Design review: a minibinder for a Capnocytophaga DUF4286 domain-containing protein

Target sequence: MKYIYNVTYHVAPQVAAQWQDWIAERLPQWLKQSHFAQVKILKIHLDHPDSEAFSLQYETEDKEIAARFQAEQELIHRQAIYEQFGEKVLSFGTLLEEKETLVSD

Starting binder, 79 residues: NNSSVEFKFNAPMSSSSLKTLLKLFFSHDSEISDKVDEEKSPEELLDFAKELQGKPEIQNNEYKRKFVDKVIEKLEEKQ

The two are predicted to dock like this:
């Protein structure tokens, strides 16, 4: 059973390259400190993009790791991003539980 | 009273930023996203969010309902 903490980011075009470099530099440490097994970085394709959107999906089989992240670390991540980028990087995050994975063949 | 779905937004957020998140969240629903794109004052955006909150398709989907609730909460905080 997999738990996913999803954070969706909206990144203003003026800081898109900076944010991508900034997050790539920090994400290995954030992953290590949080004890998530992995993080997937997904680009969200928009029909008429003035900006870029990304989803960071932290994955674990351990419900307690996900709960501790939601309670303790996610705020630290949000604060760090806000201090660096203000409202040029917007986010919403929520905890997901994978109910079923269907695999063809 | 604790919901299983809880959204976290970065804060503080302006009305313009909340409009942007609302558009992104509903980006796959052209009827909603097109209306979000229309020019709106902060008060008009709040009215629109409350209109969304009243729709059955929003009320009946906890994920959508909780997101719209959070947008309304942030709009009402006045910064």
């Amino acid at each position: 059973m997999k738990y996913i903490y999803n954070v969706t980011y909206h990144v203003a075009p003026q800081v898109a390259a900076q944010w991508q470099d900034w997050i790539a530099e920090r994400l290995p440490q954030w992953l290590k400190q949080s004890h998530f097994a992995q993080v997937k970085i997904l680009k969200i394709h928009l029909d008429h993009p003035d900006s870029e959107a990304f989803s960071l999906q932290y994955e674990t089989e351990d419900k307690e790791i996900a709960a501790r992240f939601q309670a303790e670390q996610e705020l630290i991540h949000r604060q760090a991003i806000y201090e660096q980028f203000g409202e040029k990087v917007l986010s919403f995050g929520t905890l997901l539980e994978e109910k079923e994975t269907l695999v063809s063949d | 009273n604790n919901s299983s779905v809880e959204f976290k937004f970065n804060a503080p957020m302006s009305s313009s930023s909340l409009k942007t998140l609302l558009k992104l969240f509903f980006s796959h629903d052209s009827e909603i996203s097109d209306k979000v794109d229309e020019e709106k004052s902060p008060e008009e955006l709040l009215d629109f969010a409350k209109e969304l909150q009243g729709k059955p398709e929003i009320q009946n989907n906890e994920y959508k309902r909780k997101f719209v609730d959070k947008v309304i909460e942030k709009l009402e905080e006045k910064q």

The site centres on a target strand running from Val89 to Thr94, with Glu87 in an adjoining loop and the helical residues Glu74, Arg78 and Tyr82 nearby. The binder lays an extended loop along this strand, while its first helix covers target Leu90 and Phe92. All structures and binding outcomes here come from computational prediction, and none is measured.

Trial 1. The variant with threonine in place of Phe7 and tyrosine in place of Lys8 is predicted to bind far more weakly than the starting design. No reliable pose emerges. Phe7 normally rests against target Phe92 and Thr94, while Lys8 meets target Glu74 and Arg78 and pairs its backbone with Gly93. Threonine probably covers too little surface, though tyrosine may also contribute.

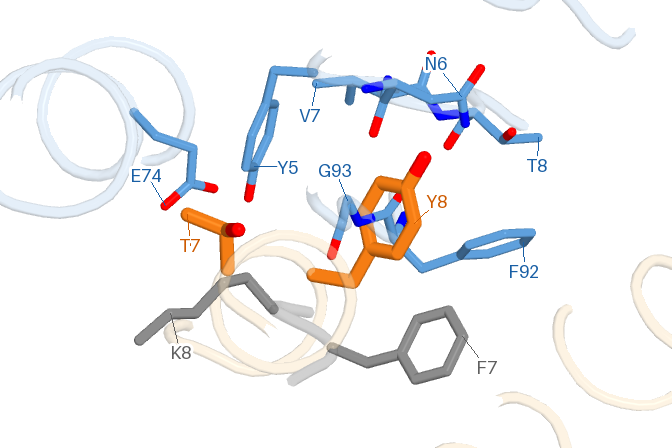
Tyr8 and Thr7 overlaid on the earlier pose near target Glu74, Phe92 and Gly93, with old side chains gray, new ones orange and target residues blue. Throughout, dashed lines are the polar contacts of just the one model drawn; the text follows the consensus of the predictions, so the two can differ.

Trial 2. Predicted binding with valine in place of Glu6 and leucine in place of Phe7 is worse than that of the running best, still the starting design. Val6 touches target Gln70, but the position's backbone hydrogen bond to target Thr94 disappears. Leu7 only grazes the strand that phenylalanine covered. A new hydrogen bond from binder Tyr63 to target Thr94 apparently does not compensate.

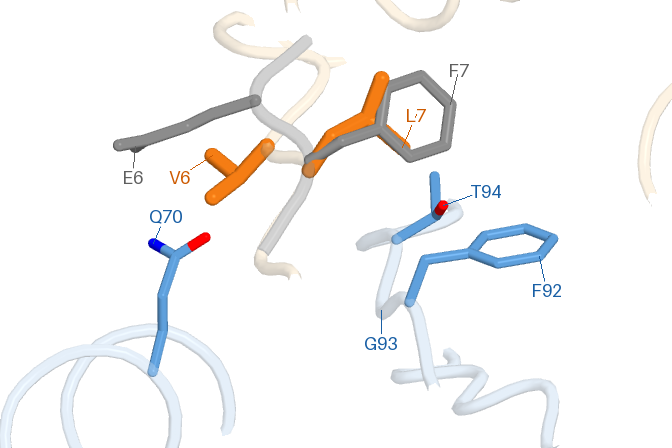
Val6 and Leu7 beside target Gln70, Phe92 and Thr94.

Trial 3. Asparagine in place of Glu6, isoleucine in place of Phe7 and isoleucine in place of Ser14 seem to diminish predicted affinity sharply. The complex cannot be modelled with confidence. Position 7 again loses its ring, and Ile14 lacks the hydroxyl that bonds to target Glu87; either could matter.

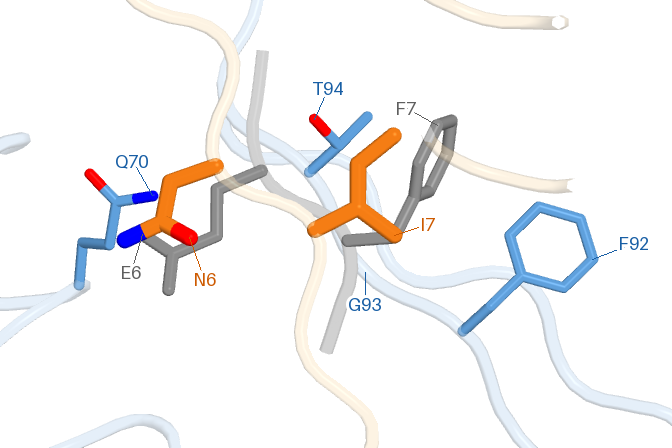
Ile7 and Asn6 overlaid on the earlier pose near target Gln70, Phe92 and Thr94.

Trial 4. The short version for asparagine in place of Ser17 and tyrosine in place of Phe48: likely no change in predicted binding. Asn17 keeps serine's hydrogen bond to target Glu87 and its contact with Leu90, and position 48 stays off the interface. Binder Ser14 loses its bonds to target Glu87, while binder Asn10 gains contact with target Ser91. Neither substitution is kept.

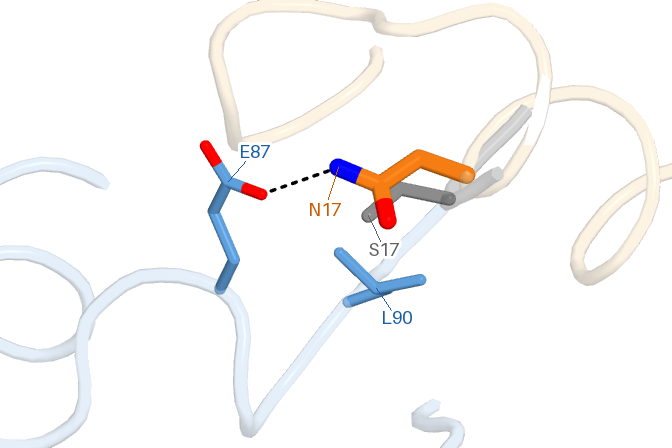
Asn17 beside target Glu87 and Leu90.

Trial 5. The variant with threonine in place of Phe7, phenylalanine in place of Pro12 and asparagine in place of Leu24 is a much weaker predicted binder than the running best. Its placement is uncertain. Pro12 lay against target Tyr82, and Leu24 against target Thr8, His10, Ala53 and Phe92. A polar amide plausibly suits that patch poorly, but the other substitutions confound the result.

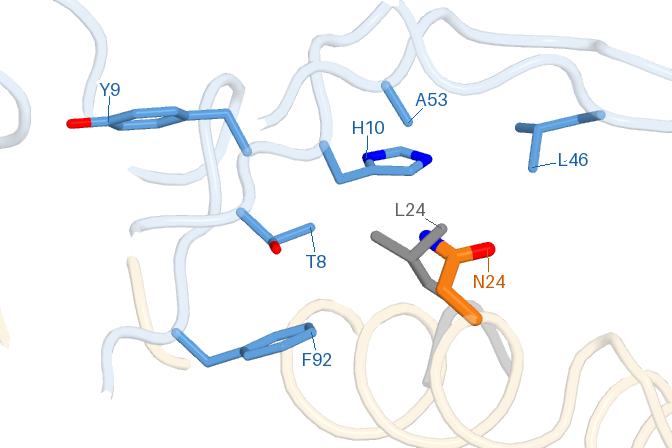
Asn24 overlaid on the earlier pose near target Thr8, His10, Ala53 and Phe92.

Trial 6. Modelled binding with leucine in place of Asn10, tryptophan in place of Ser17 and valine in place of Ser27 is far worse than that of the running best. No dependable pose results. Leucine cannot reproduce Asn10's side-chain hydrogen bonds to the backbone of target Val89 and Ser91, and tryptophan may crowd target Glu87 and Leu90. Ser27 only brushed target Leu46.

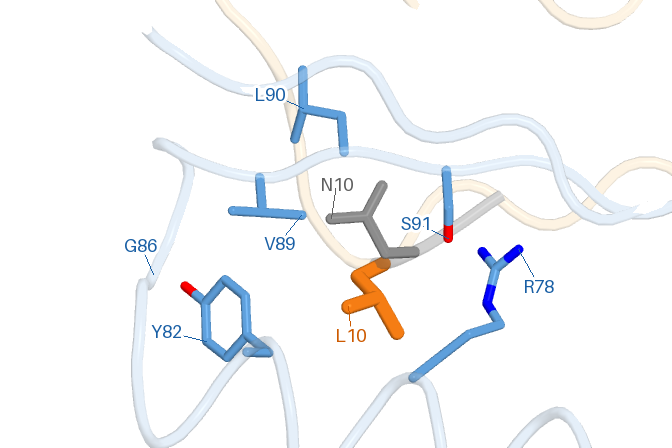
Leu10 near target Val89, Leu90 and Ser91.

Trial 7. Glutamate in place of Ser3, glutamate in place of Ser16 and alanine in place of Lys64 seem to lower predicted affinity. None of these positions holds a steady contact with the target before or after. All shift the binder toward negative charge, but the contacts do not explain the result.

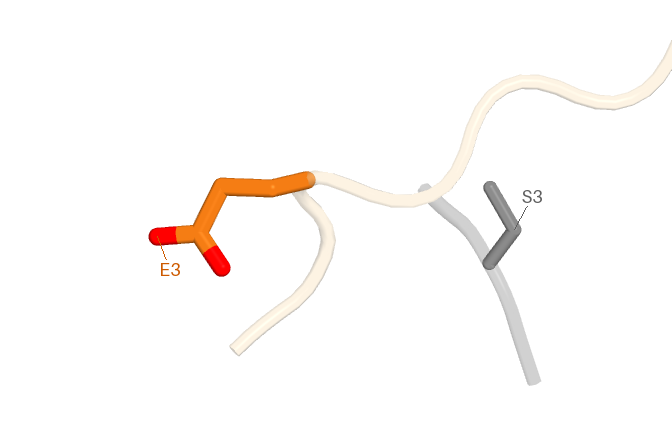
Glu3, with the old binder overlaid on the new pose and no target residue close enough to draw.

Trial 8. The short version for tyrosine in place of Phe7, glutamate in place of Leu21 and lysine in place of Tyr63: likely much worse predicted binding. The model finds no convincing pose. Leu21 sat on target Leu90 and Phe92, where burying a carboxylate should be costly. Tyr63 only skimmed target Thr94 and Leu96, and the effect of the added hydroxyl at position 7 cannot be separated.

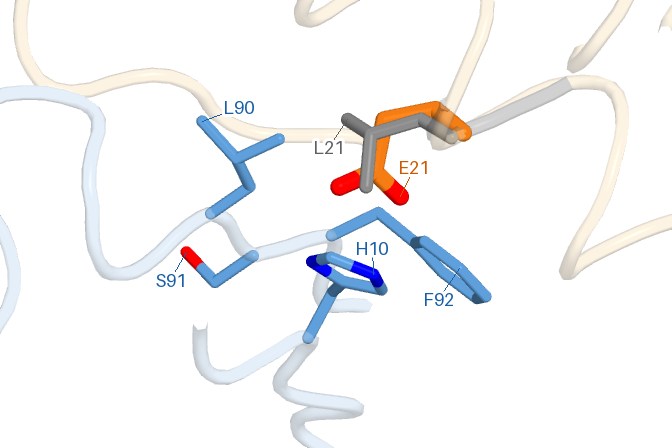
Glu21 overlaid on the earlier pose near target Leu90 and Phe92.

Trial 9. The variant with arginine in place of Phe7, arginine in place of Lys8 and methionine in place of Phe67 is expected to bind far more weakly than the running best. Its pose is unresolved. Phe7 and Phe67 both leaned on target Phe92, so replacing these rings probably strips away much of its cover.

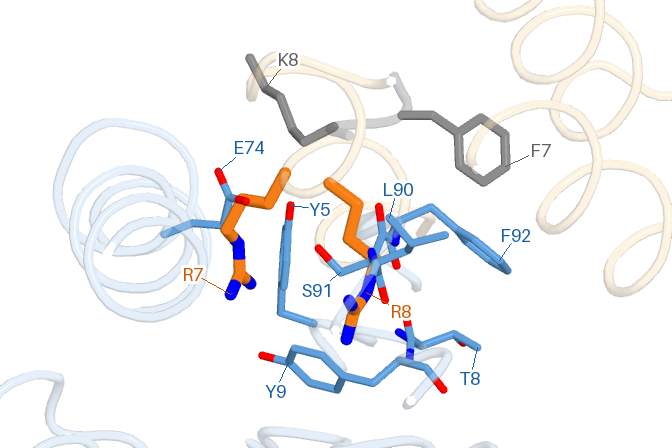
Arg8 and Arg7 overlaid on the earlier pose near target Glu74 and Phe92.

Trial 10. Computed binding with lysine in place of Leu21 and tyrosine in place of Phe67 is much worse than that of the running best. No trustworthy complex forms. Both original side chains met target Phe92, and both replacements are more polar. With trial 8, this suggests that position 21 tolerates neither charge, although neither is tested alone.

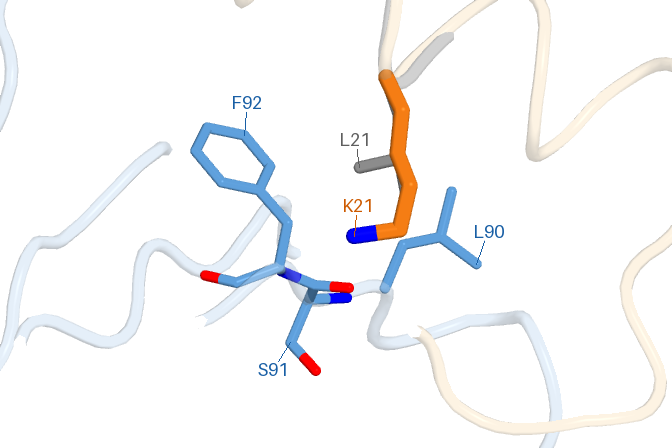
Lys21 overlaid on the earlier pose near target Leu90 and Phe92.

Trial 11. Serine in place of Asn10 and histidine in place of Ala11 seem to enhance predicted affinity. Ser10 gives up the hydrogen bond to target Val89 but keeps the bonds to Ser91 and now nestles against it as well as Leu90. A small polar side chain may fit the strand more closely. His11 lightly touches target Arg78 and Tyr82, where alanine brushed only Tyr82, and binder Lys8 loses contact with target Arg78. Credit cannot be divided, and both substitutions enter the running best.

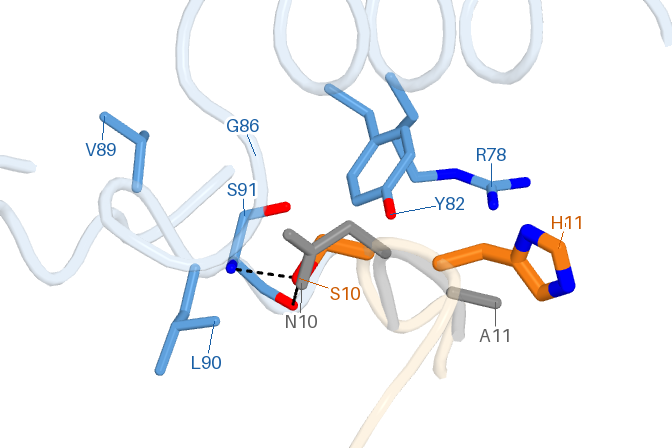
Ser10 and His11 beside target Arg78, Tyr82, Leu90 and Ser91.

Trial 12. The short version for tyrosine in place of Leu21 and asparagine in place of Leu24: likely far worse predicted binding. The binder has no well-defined placement. In the running best, Leu21 meets target Leu90 and Ser91, and Leu24 reaches target Thr8, His10, Leu46, Ala53 and Phe92. Tyrosine may be too bulky or polar, and asparagine again removes nonpolar surface.

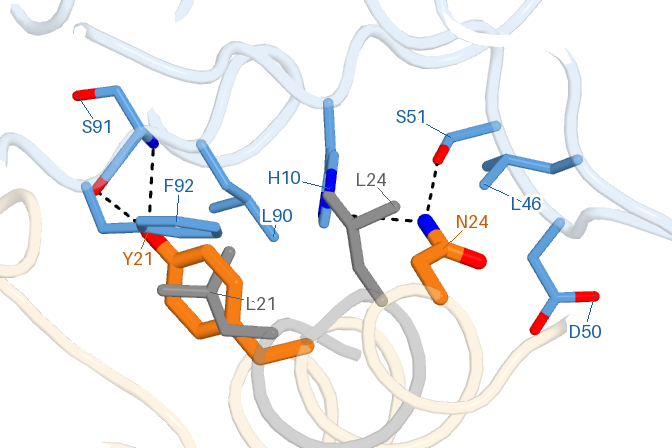
Asn24 and Tyr21 near target His10, Leu46, Leu90 and Phe92.

Trial 13. The variant with asparagine in place of Phe9 and lysine in place of His11 is a far weaker predicted binder than the running best. No credible pose is found. Phe9 rested on target Phe92, with a backbone hydrogen bond to target Arg78. Losing the ring is a plausible cause, and Lys11 could also repel that arginine.

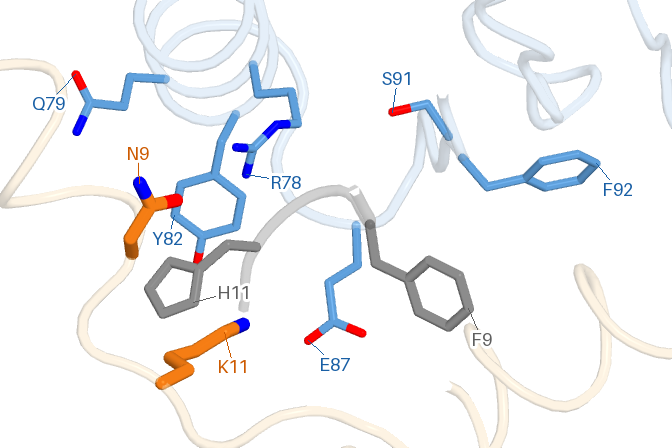
Asn9 and Lys11 overlaid on the earlier pose near target Arg78, Tyr82 and Phe92.

Trial 14. Predicted binding with valine in place of Lys8, glutamine in place of Glu39 and lysine in place of Glu77 is better than that of the running best. Val8 keeps the contact with target Glu74 and the backbone pairing with Gly93, and regains contact with Arg78. Valine favors extended backbones, which may steady the pairing. Positions 39 and 77 make no lasting target contact, though their loss of negative charge could contribute. All three substitutions are carried forward.

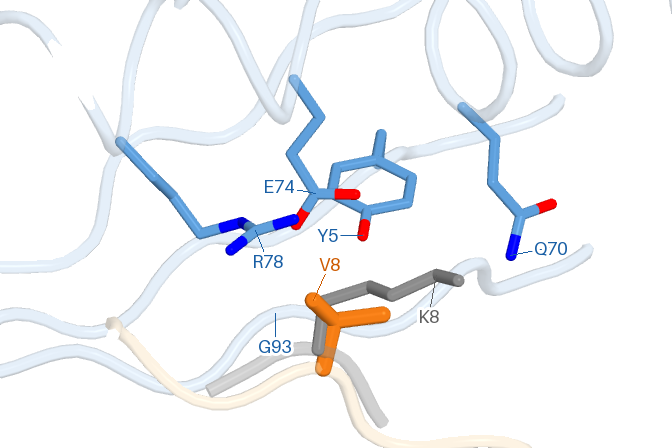
Val8 beside target Glu74, Arg78 and Gly93.

Trial 15. Glutamine in place of Ser17 and isoleucine in place of Thr20 seem to diminish predicted affinity. Gln17 still engages target Glu87 and Leu90, and Ile20 still meets target His10 and Leu90. Elsewhere, Val8 leaves target Glu74, Ser10 leaves target Leu90, and Ser14 loses its backbone bond to target Glu87, while Tyr63 gains target Leu96. The larger side chains may nudge the binder's loop aside.

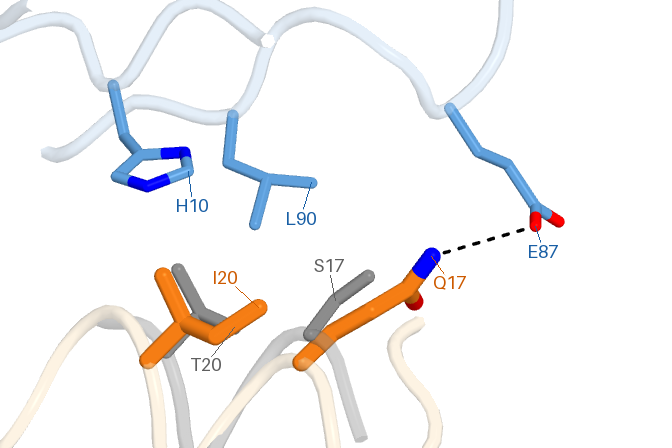
Gln17 and Ile20 beside target His10, Glu87 and Leu90.

Trial 16. The short version for glutamine in place of Ser17 and valine in place of Ser33: likely much worse predicted binding. Gln17 retains serine's contacts, and position 33 stays away from the target. Tyr63 again reaches target Leu96, and Ser14 loses its bonds to target Glu87. The same loss carried no predicted cost in trial 4, so the contacts do not fully explain this drop.

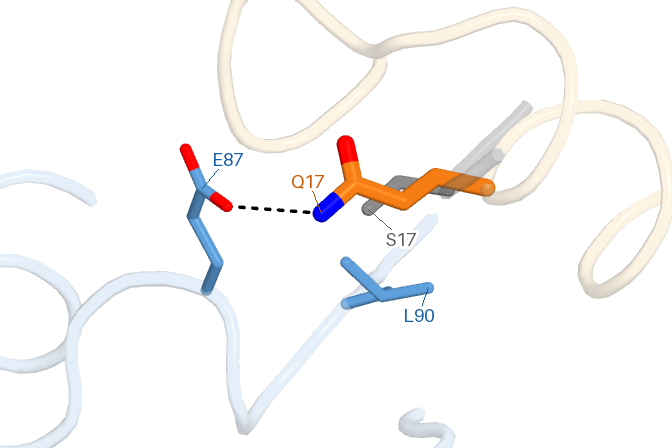
Gln17 beside target Glu87 and Leu90.

Trial 17. The variant with leucine in place of Phe7, leucine in place of Phe9 and methionine in place of Ser14 is predicted to bind far more weakly than the running best. Its pose is unreliable. The leucines may not match the rings' coverage of target Phe92, and methionine cannot supply serine's side-chain bond to target Glu87.

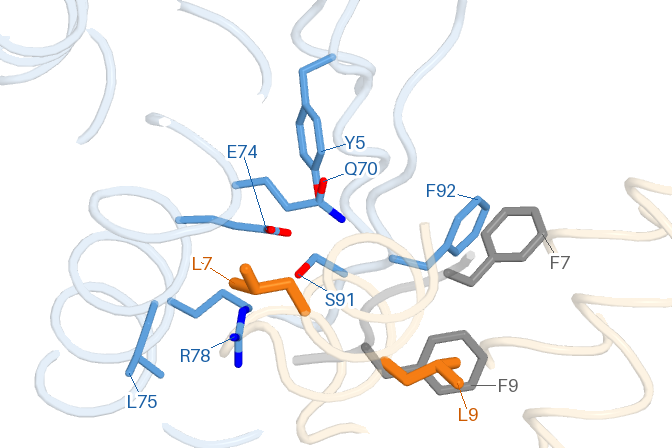
Leu7 and Leu9 overlaid on the earlier pose near target Arg78, Ser91 and Phe92.

The best design overall comes from trial 14 and carries Val8, Ser10, His11, Gln39 and Lys77. Its interface is modelled with confidence, and it is predicted to bind far better than the start.

Final sequence: NNSSVEFVFSHPMSSSSLKTLLKLFFSHDSEISDKVDEQKSPEELLDFAKELQGKPEIQNNEYKRKFVDKVIEKLEKKQ

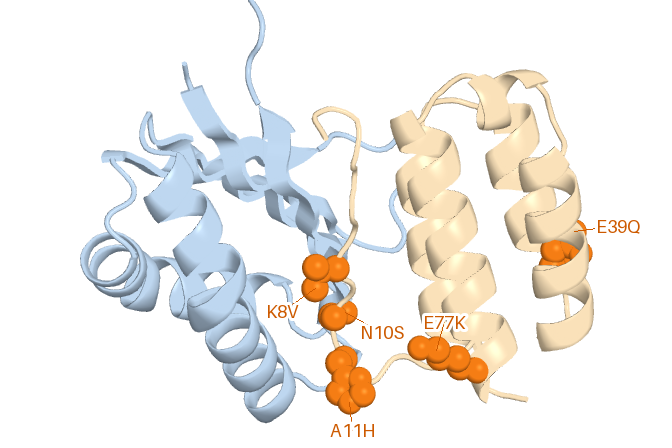
The whole final complex, with the target pale blue, the binder pale orange and side chains that differ from the start as orange spheres.

The predictions favor a binder that pairs its backbone with target Ser91, Gly93 and Thr94 and wraps target Leu90 and Phe92 in nonpolar side chains. On the binder, that means phenylalanines at 7, 9, 25 and 67 and leucine at 21, with Leu24 covering target His10, Leu46 and Ala53. Along the pairing loop they favor compact Val8 and Ser10, the latter accompanied by His11, with Pro12 retained against target Tyr82. Near target Glu87 they favor small hydrogen-bonding residues: serine at 14, and serine or asparagine at 17.

Since no substitution is tested alone, these preferences remain inferences. The predictions argue against removing the rings around target Phe92, placing charged or polar groups at binder positions 21 and 24, and putting long or bulky side chains at 14 and 17. Added negative charge away from the interface may also be worth avoiding, though the evidence is thinner.